# Side-chain changes in a nanobody against an OsmC family protein

The target is an OsmC family protein from Limosilactobacillus: MGDSEWAIKNQAREHTFMCDTIKSDGQETGPNPVEYLTGAVNSCVTMSAGMVIKSHQLAIKNFHLTTSATTKDLGHSQSIVTKMHLQVAMDTDLSKEEQQSFVDHVLAVSTVYQTVAKAVAMTVTIAE

The starting binder is a nanobody: EVQLVESGGGLVQAGGSLRLSCVASGITIKGHIMAWYRQPPGNERDWVATITKRRTNYADSVKGRFTVSRDNAKNTLYLQMNSLEPEDTATYYCWDLKVDIWGQGTLVTVSS

Predicted complex (target, then binder):
């Protein structure tokens, strides 16, 4: 056994990243698999937002997204992510209706979000 | 079905003016984020202007010469183009963010 029994090294092209379990001493070497799933949704939506803002020159600054996931124990050593909640914040002079239209458009063009949404109940709020 | 139809393009001499129209059908455009784009011959589509509730933003190349307005009663977005230059020659398109659709475009040719 090495220093982390459950640490998994992943490679995507030339990039490597660590996945590990949550440890009581905080010595894990990376996020866990569910955290990678929420991170993928965050990354896709945030990149899509940036592209939409740039393409259409929208007056939006400091776009920030926090995604949380809820798991459910199904019994028989099975569990699943059942819900994700996305909380969006931005600095803008857009009205709340315009902010909602912007977010709806961003989600519609976000590949990872749209894929996960087929299996996970997604909710989205825009901070006040 | 939802459509945007641009019109008002044509041939104009440098220094002239044109007003383009974008008429929407199948949706009401009041309150929508909308934009004008243009595609010069043989080139990629460039951003011209974006209208939101509180403001209209313009590309530096058209600022002060072009004005966007909206007539909600006619369900129409306008682009008033003044002091036209040969570099303004392009096909002009309108776009609506909420339904994510484009019009077919209207050609503007500015001769020297």
């Amino acid at each position: 056994m090495g220093d982390s029994e459950w640490a998994i090294k992943n490679q995507a092209r030339e990039h490597t990243f660590m996945c590990d379990t949550i440890k009581s001493d905080g010595q894990e070497t990376g996020p866990n698999p569910v955290e990678y799933l929420t991170g993928a949704v965050n990354s896709c939506v945030t990149m899509s937002a940036g592209m939409v803002i740039k393409s259409h020159q929208l007056a939006i600054k400091n776009f920030h997204l926090t995604t949380s996931a809820t798991t459910k124990d199904l019994g028989h050593s099975q569990s699943i992510v059942t819900k994700m909640h996305l909380q969006v914040a931005m600095d803008t002079d857009l009205s709340k209706e315009e902010q909602q239209s912007f977010v709806d458009h961003v989600l519609a063009v976000s590949t990872v979000y749209q894929t996960v949404a087929k299996a996970v109940a997604m909710t989205v709020t825009i901070a006040e | 079905e939802v459509q945007l139809v641009e019109s008002g393009g044509g041939l104009v001499q440098a220094g002239g003016s044109l007003r383009l129209s974008c008429v929407a059908s199948g949706i009401t455009i009041k309150g929508h984020i909308m934009a004008w784009y243009r595609q010069p011959p043989g080139n990629e589509r460039d951003w011209v202007a974006t209208i939101t509730k509180r403001r209209t933003n313009y590309a530096d190349s058209v600022k002060g010469r072009f004005t966007v307005s909206r007539d909600n009663a006619k369900n129409t977005l306008y682009l008033q183009m003044n002091s036209l230059e040969p570099e303004d020659t392009a096909t002009y398109y309108c776009w609506d963010l909420k339904v994510d659709i484009w019009g077919q475009g209207t050609l503007v040719t500015v001769s020297s």

Numbering is sequential along each chain, with no antibody scheme applied. All structures and outcomes here are computed, not measured.

The site comprises two helical stretches of the target, around H56 and from E97 to A108, with adjoining loops. Initially, binder Y37, W47, T50 and W95 surround target H56. Binder I33 and T52 rest on target L94, binder R55 pairs with target D93, and binder L97 and D100 meet target H105. Each round alters the current lead, the best design so far.

## Round 1: T to P at position 52, R to H at position 55

The calculation strongly disfavors this pair. In CDR2, T52 contacts target L94 and R55 forms a salt bridge with target D93. The variant has no reliable placement, but mostly neutral histidine is probably a poor substitute for arginine, and proline may distort the loop.

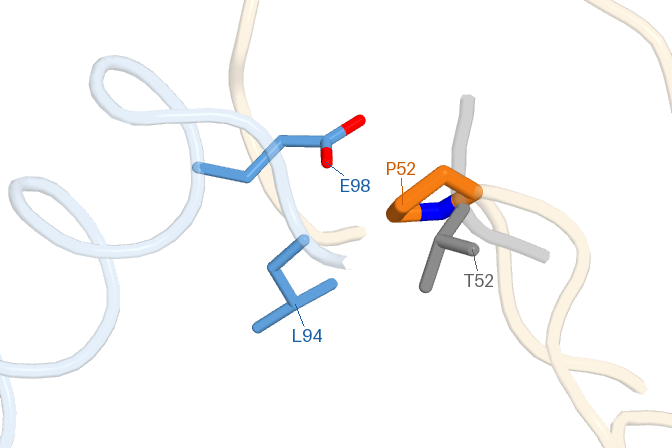
T to P at position 52 near target L94 and E98, with the old side chain gray, the new orange and target residues blue. Dashes in these pictures mark polar contacts in a single prediction; the text goes by what most predictions agree on, which may be fewer bonds.

## Round 2: L to F at position 97, K to P at position 98

Affinity is expected to fall sharply. In CDR3, L97 lies against target S101 and H105, while K98 grazes target S101. The new contacts are uncertain, though proline could restrict the loop's shape.

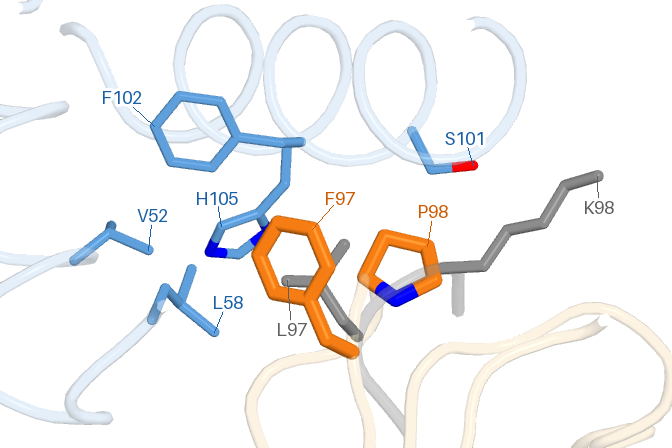
The changes at positions 97 and 98, near target S101, F102 and H105.

## Round 3: I to V at position 33, R to E at position 54, L to D at position 97

The modelled interface deteriorates greatly, leaving no dependable arrangement. The original residues touch target D93, L94, E98, S101 and H105. Glutamate might repel target D93, and aspartate is costly to bury.

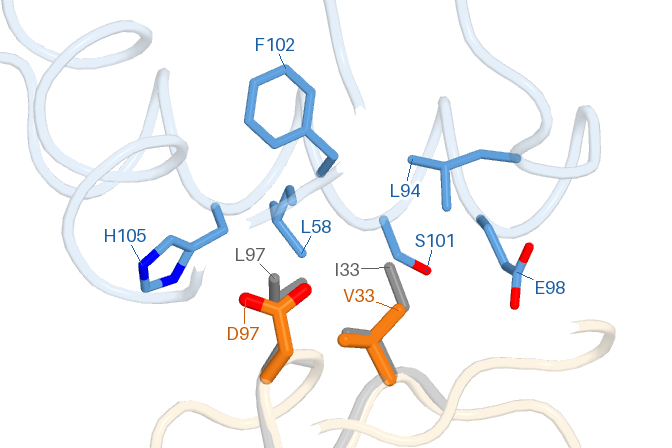
The changes at positions 33 and 97, overlaid on the earlier pose near target L94 and H105.

## Round 4: G to R at position 31, T to S at position 50

These changes are strongly disfavored. R31 gains a salt bridge to target E97, but S50 loses threonine's hydrogen bond to the backbone of target H56. The new charge pair may not repay that loss.

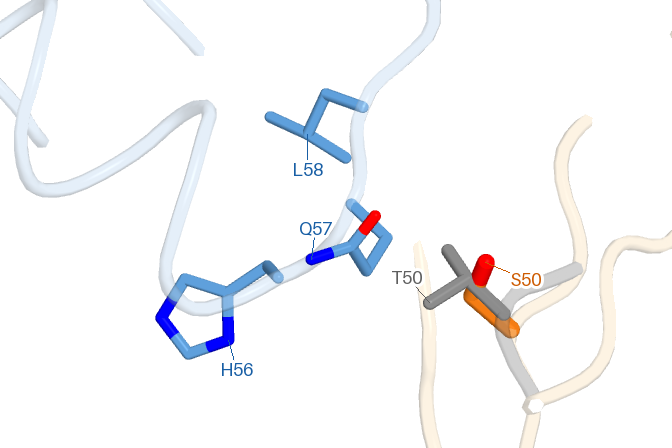
T to S at position 50, beside target H56, Q57 and L58.

## Round 5: T to R at position 50, R to D at position 55, D to E at position 100

A large reduction in affinity is expected, and the variant cannot be placed with confidence. Arginine may crowd the spot where T50 bonds to target H56, while D55 would face a like charge in target D93.

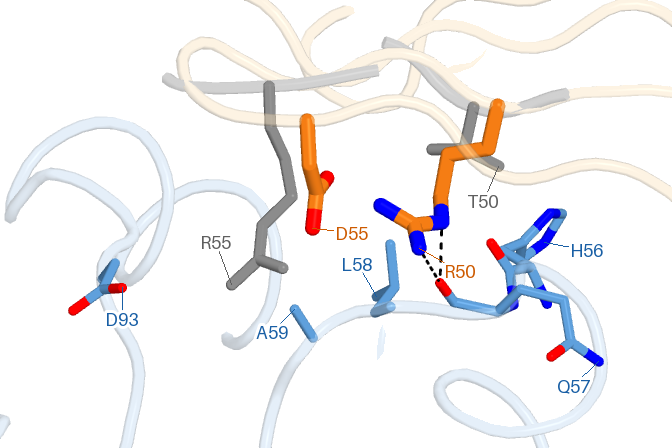
The changes at positions 50 and 55, near target H56 and D93.

## Round 6: R to P at position 55, N to S at position 57, L to F at position 97

The calculation heavily disfavors this combination. S57 gains a hydrogen bond to the backbone of target Q57, and F97 reaches target V52 and H56. However, binder positions 54 and 55 both release target D93, which may outweigh these gains.

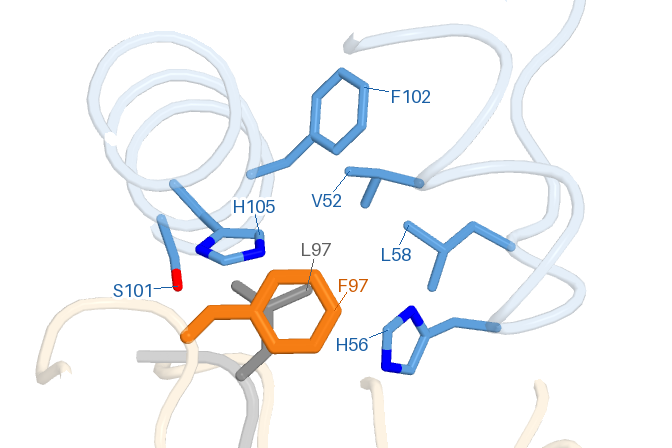
L to F at position 97, among target V52, H56 and H105.

## Round 7: T to Y at position 50, R to Y at position 55, L to S at position 97

The modelled interface deteriorates severely, and its new contacts are unresolved. Y55 cannot reproduce the salt bridge to target D93, and serine offers target H105 less surface than leucine.

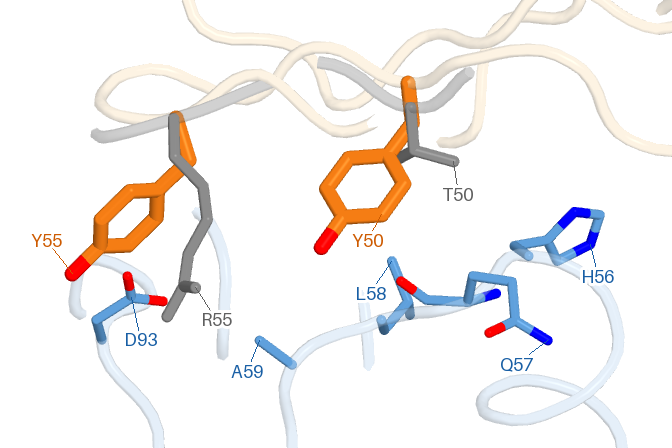
Tyrosines at positions 50 and 55, overlaid on the earlier pose near target H56 and D93.

## Round 8: K to Y at position 53, R to K at position 54, D to L at position 100

This set is expected to reduce affinity greatly. Yet the three positions keep their respective target partners, E98, D93 and H105, so the contacts offer no clear explanation.

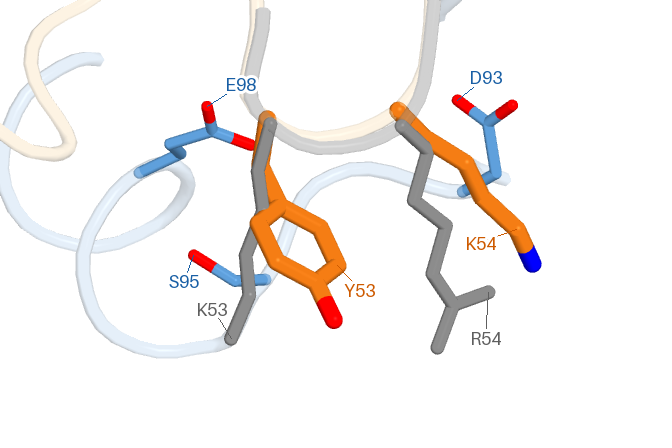
The changes at positions 53 and 54, beside target D93, S95 and E98.

## Round 9: G to Y at position 31, I to F at position 33

The pair is strongly disfavored. In CDR1, G31 skims target E98 and I33 sits against target L94 and E98. Two rings may overfill this space, although no trustworthy pose emerges to show it.

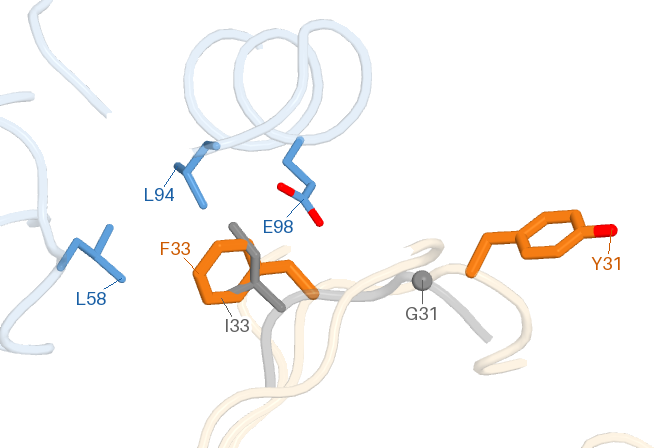
The changes at positions 31 and 33, near target L58, L94 and E98.

## Round 10: I to L at position 29, H to E at position 32, V to N at position 99

Predicted affinity falls, and the starting design remains the current lead. None of these positions consistently touches the target before or after, so the effect may be indirect.

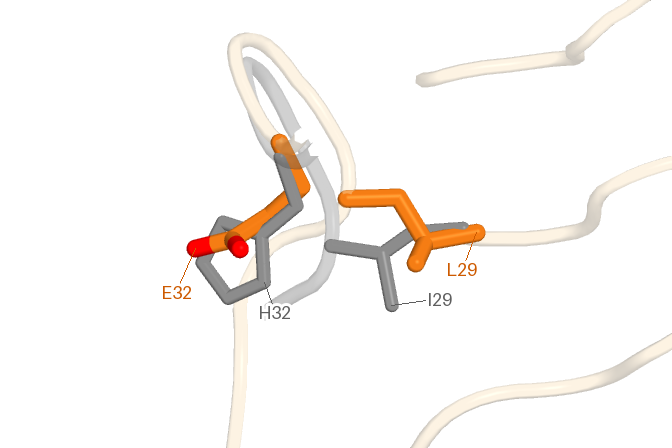
The changes at positions 29 and 32, with no target residue near enough to draw.

## Round 11: W to L at position 95, L to F at position 97

The modelled interface improves, and this variant becomes the current lead. F97 keeps leucine's contacts with target S101 and H105, adds target V52, H56 and F102, and forms a hydrogen bond between its backbone and that of target H105. Binder G31 and I33 gain backbone hydrogen bonds to target E98 and S101, respectively.

Meanwhile, L95 gives up tryptophan's contact with target H56, and binder Y37 and T50 lose their bonds to the target backbone. The smaller L95 may let the F97 ring settle between the helices. Rounds 2 and 6 retain W95, but their other changes prevent a clean comparison.

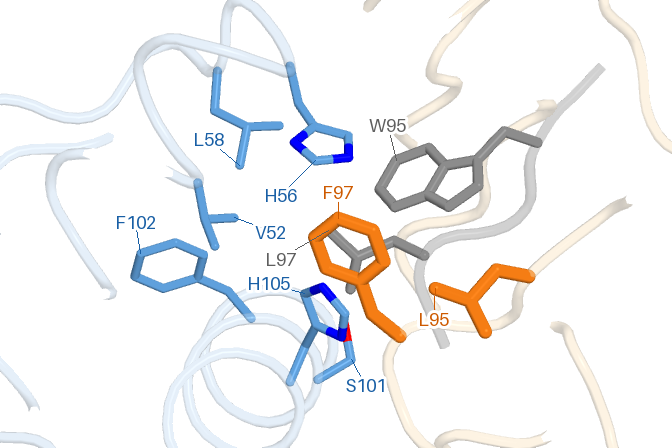
The changes at positions 95 and 97, among target V52, H56, F102 and H105.

## Round 12: T to D at position 52, R to D at position 54, N to A at position 57

The calculation strongly disfavors this trio and yields no reliable placement. The replaced residues contact target L94, D93 and Q57, respectively. Two aspartates probably suit this acidic region poorly.

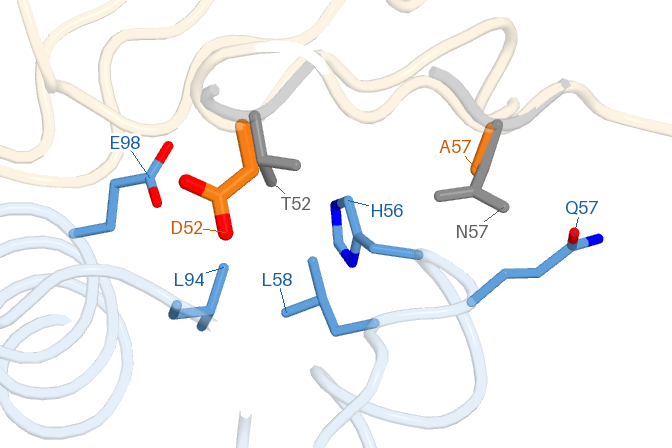
The changes at positions 52 and 57, overlaid on the earlier pose near target Q57 and L94.

## Round 13: L to W at position 95, F to L at position 97, D to R at position 100

Expected affinity drops steeply. R100 adds target H105 to aspartate's contact with target A108, and W95 regains target H56. However, L97 loses target V52, H56 and F102, and both new CDR1 hydrogen bonds disappear.

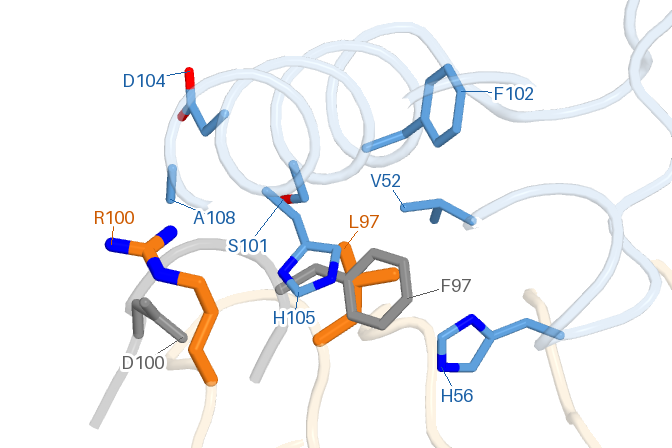
The changes at positions 97 and 100, near target F102, H105 and A108.

## Round 14: N to K at position 57, V to N at position 99

The modelled interface deteriorates markedly. K57 trades packing against target Q57 for a hydrogen bond to its backbone, while position 99 still lacks a steady partner. Both CDR1 backbone bonds vanish, suggesting that the binder shifts.

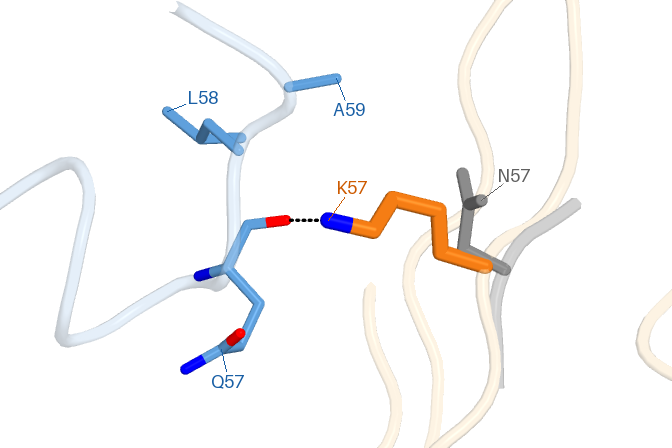
N to K at position 57 near target Q57 and A59, with the old binder overlaid on the new pose.

## Round 15: Y to H at position 58, F to Y at position 97, D to M at position 100

This variant is heavily disfavored. Y97 hydrogen-bonds to target H56 but loses target V52 and F102, perhaps because its hydroxyl resists burial. H58 stays marginal, M100 adds target H105, and the CDR1 backbone bonds are lost.

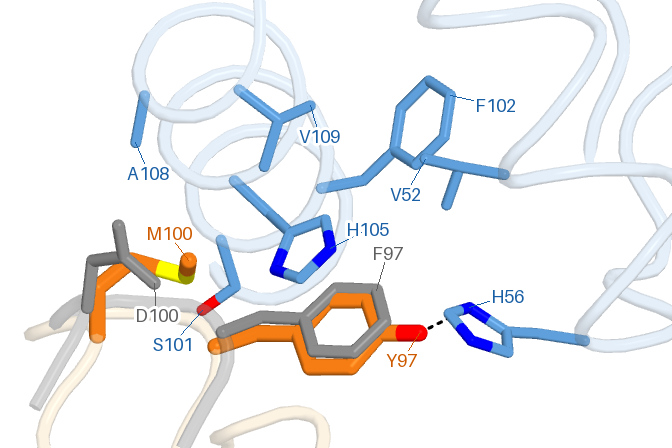
The changes at positions 97 and 100, near target H56, H105 and A108.

## Round 16: T to R at position 52, N to T at position 57, F to Y at position 97

Much weaker binding is predicted, with no dependable pose. Arginine may be too large for threonine's place against target L94, and tyrosine again adds polarity to a well-packed ring.

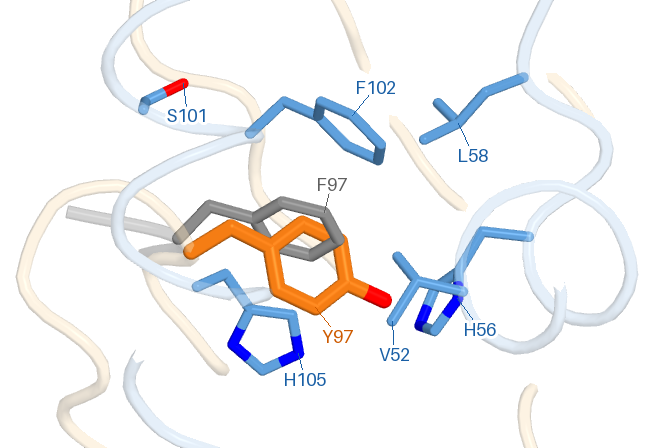
F to Y at position 97, overlaid on the earlier pose near target V52 and F102.

## Round 17: F to L at position 97, V to H at position 99

The calculation strongly disfavors the pair. L97 keeps target H56 and H105 but loses target V52, S101 and F102, and the CDR1 backbone bonds break. The missing ring is the likelier cause, although H99, without a steady contact, could act indirectly.

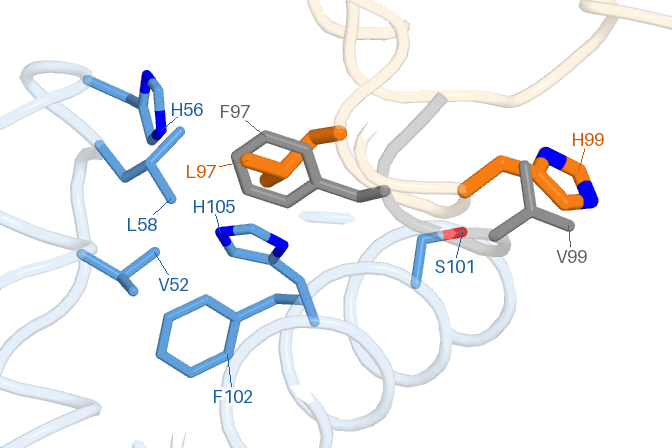
The changes at positions 97 and 99, with target V52, F102 and H105.

## Round 18: T to N at position 50, K to R at position 53, D to N at position 100

Together these changes are expected to enhance affinity, and all are kept. N50 restores the hydrogen bond to the backbone of target H56, perhaps through its longer reach. R53 preserves its backbone bond to target E98, and N100 stays against target A108. No single change can be credited.

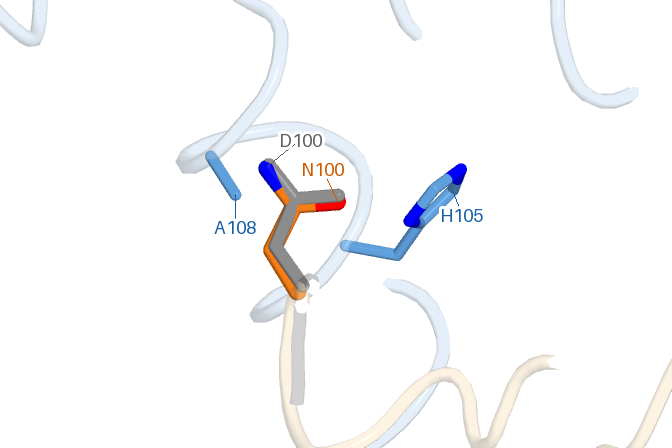
D to N at position 100, beside target H105 and A108.

## What the target wants from a binder

The best design combines rounds 11 and 18, and the calculation strongly favors it over the start: EVQLVESGGGLVQAGGSLRLSCVASGITIKGHIMAWYRQPPGNERDWVANITRRRTNYADSVKGRFTVSRDNAKNTLYLQMNSLEPEDTATYYCLDFKVNIWGQGTLVTVSS

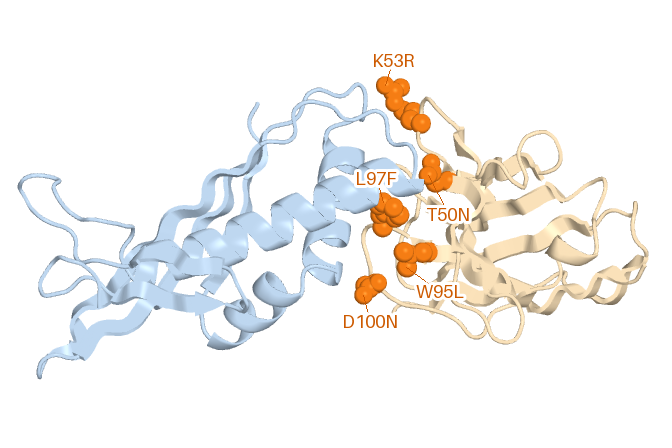
The final complex, with the target pale blue, the binder pale orange and side chains differing from the start as orange spheres.

The predictions favor phenylalanine at binder position 97, spanning target V52, H56, F102 and H105, together with leucine at 95. Around target H56, they favor aromatic binder residues Y37 and W47 and a compact hydrogen-bonding side chain at 50. They also favor keeping binder G31 and I33 close to target E98 and S101, binder T52 against target L94, and positive residues at 55 and 98 opposite target D93 and D104.

Disfavored combinations include added acids in CDR2, prolines in the contacting loops, bulky residues at 31, 33 or 50, and smaller or more polar residues at 97. Because every round combines changes, these preferences remain inferences.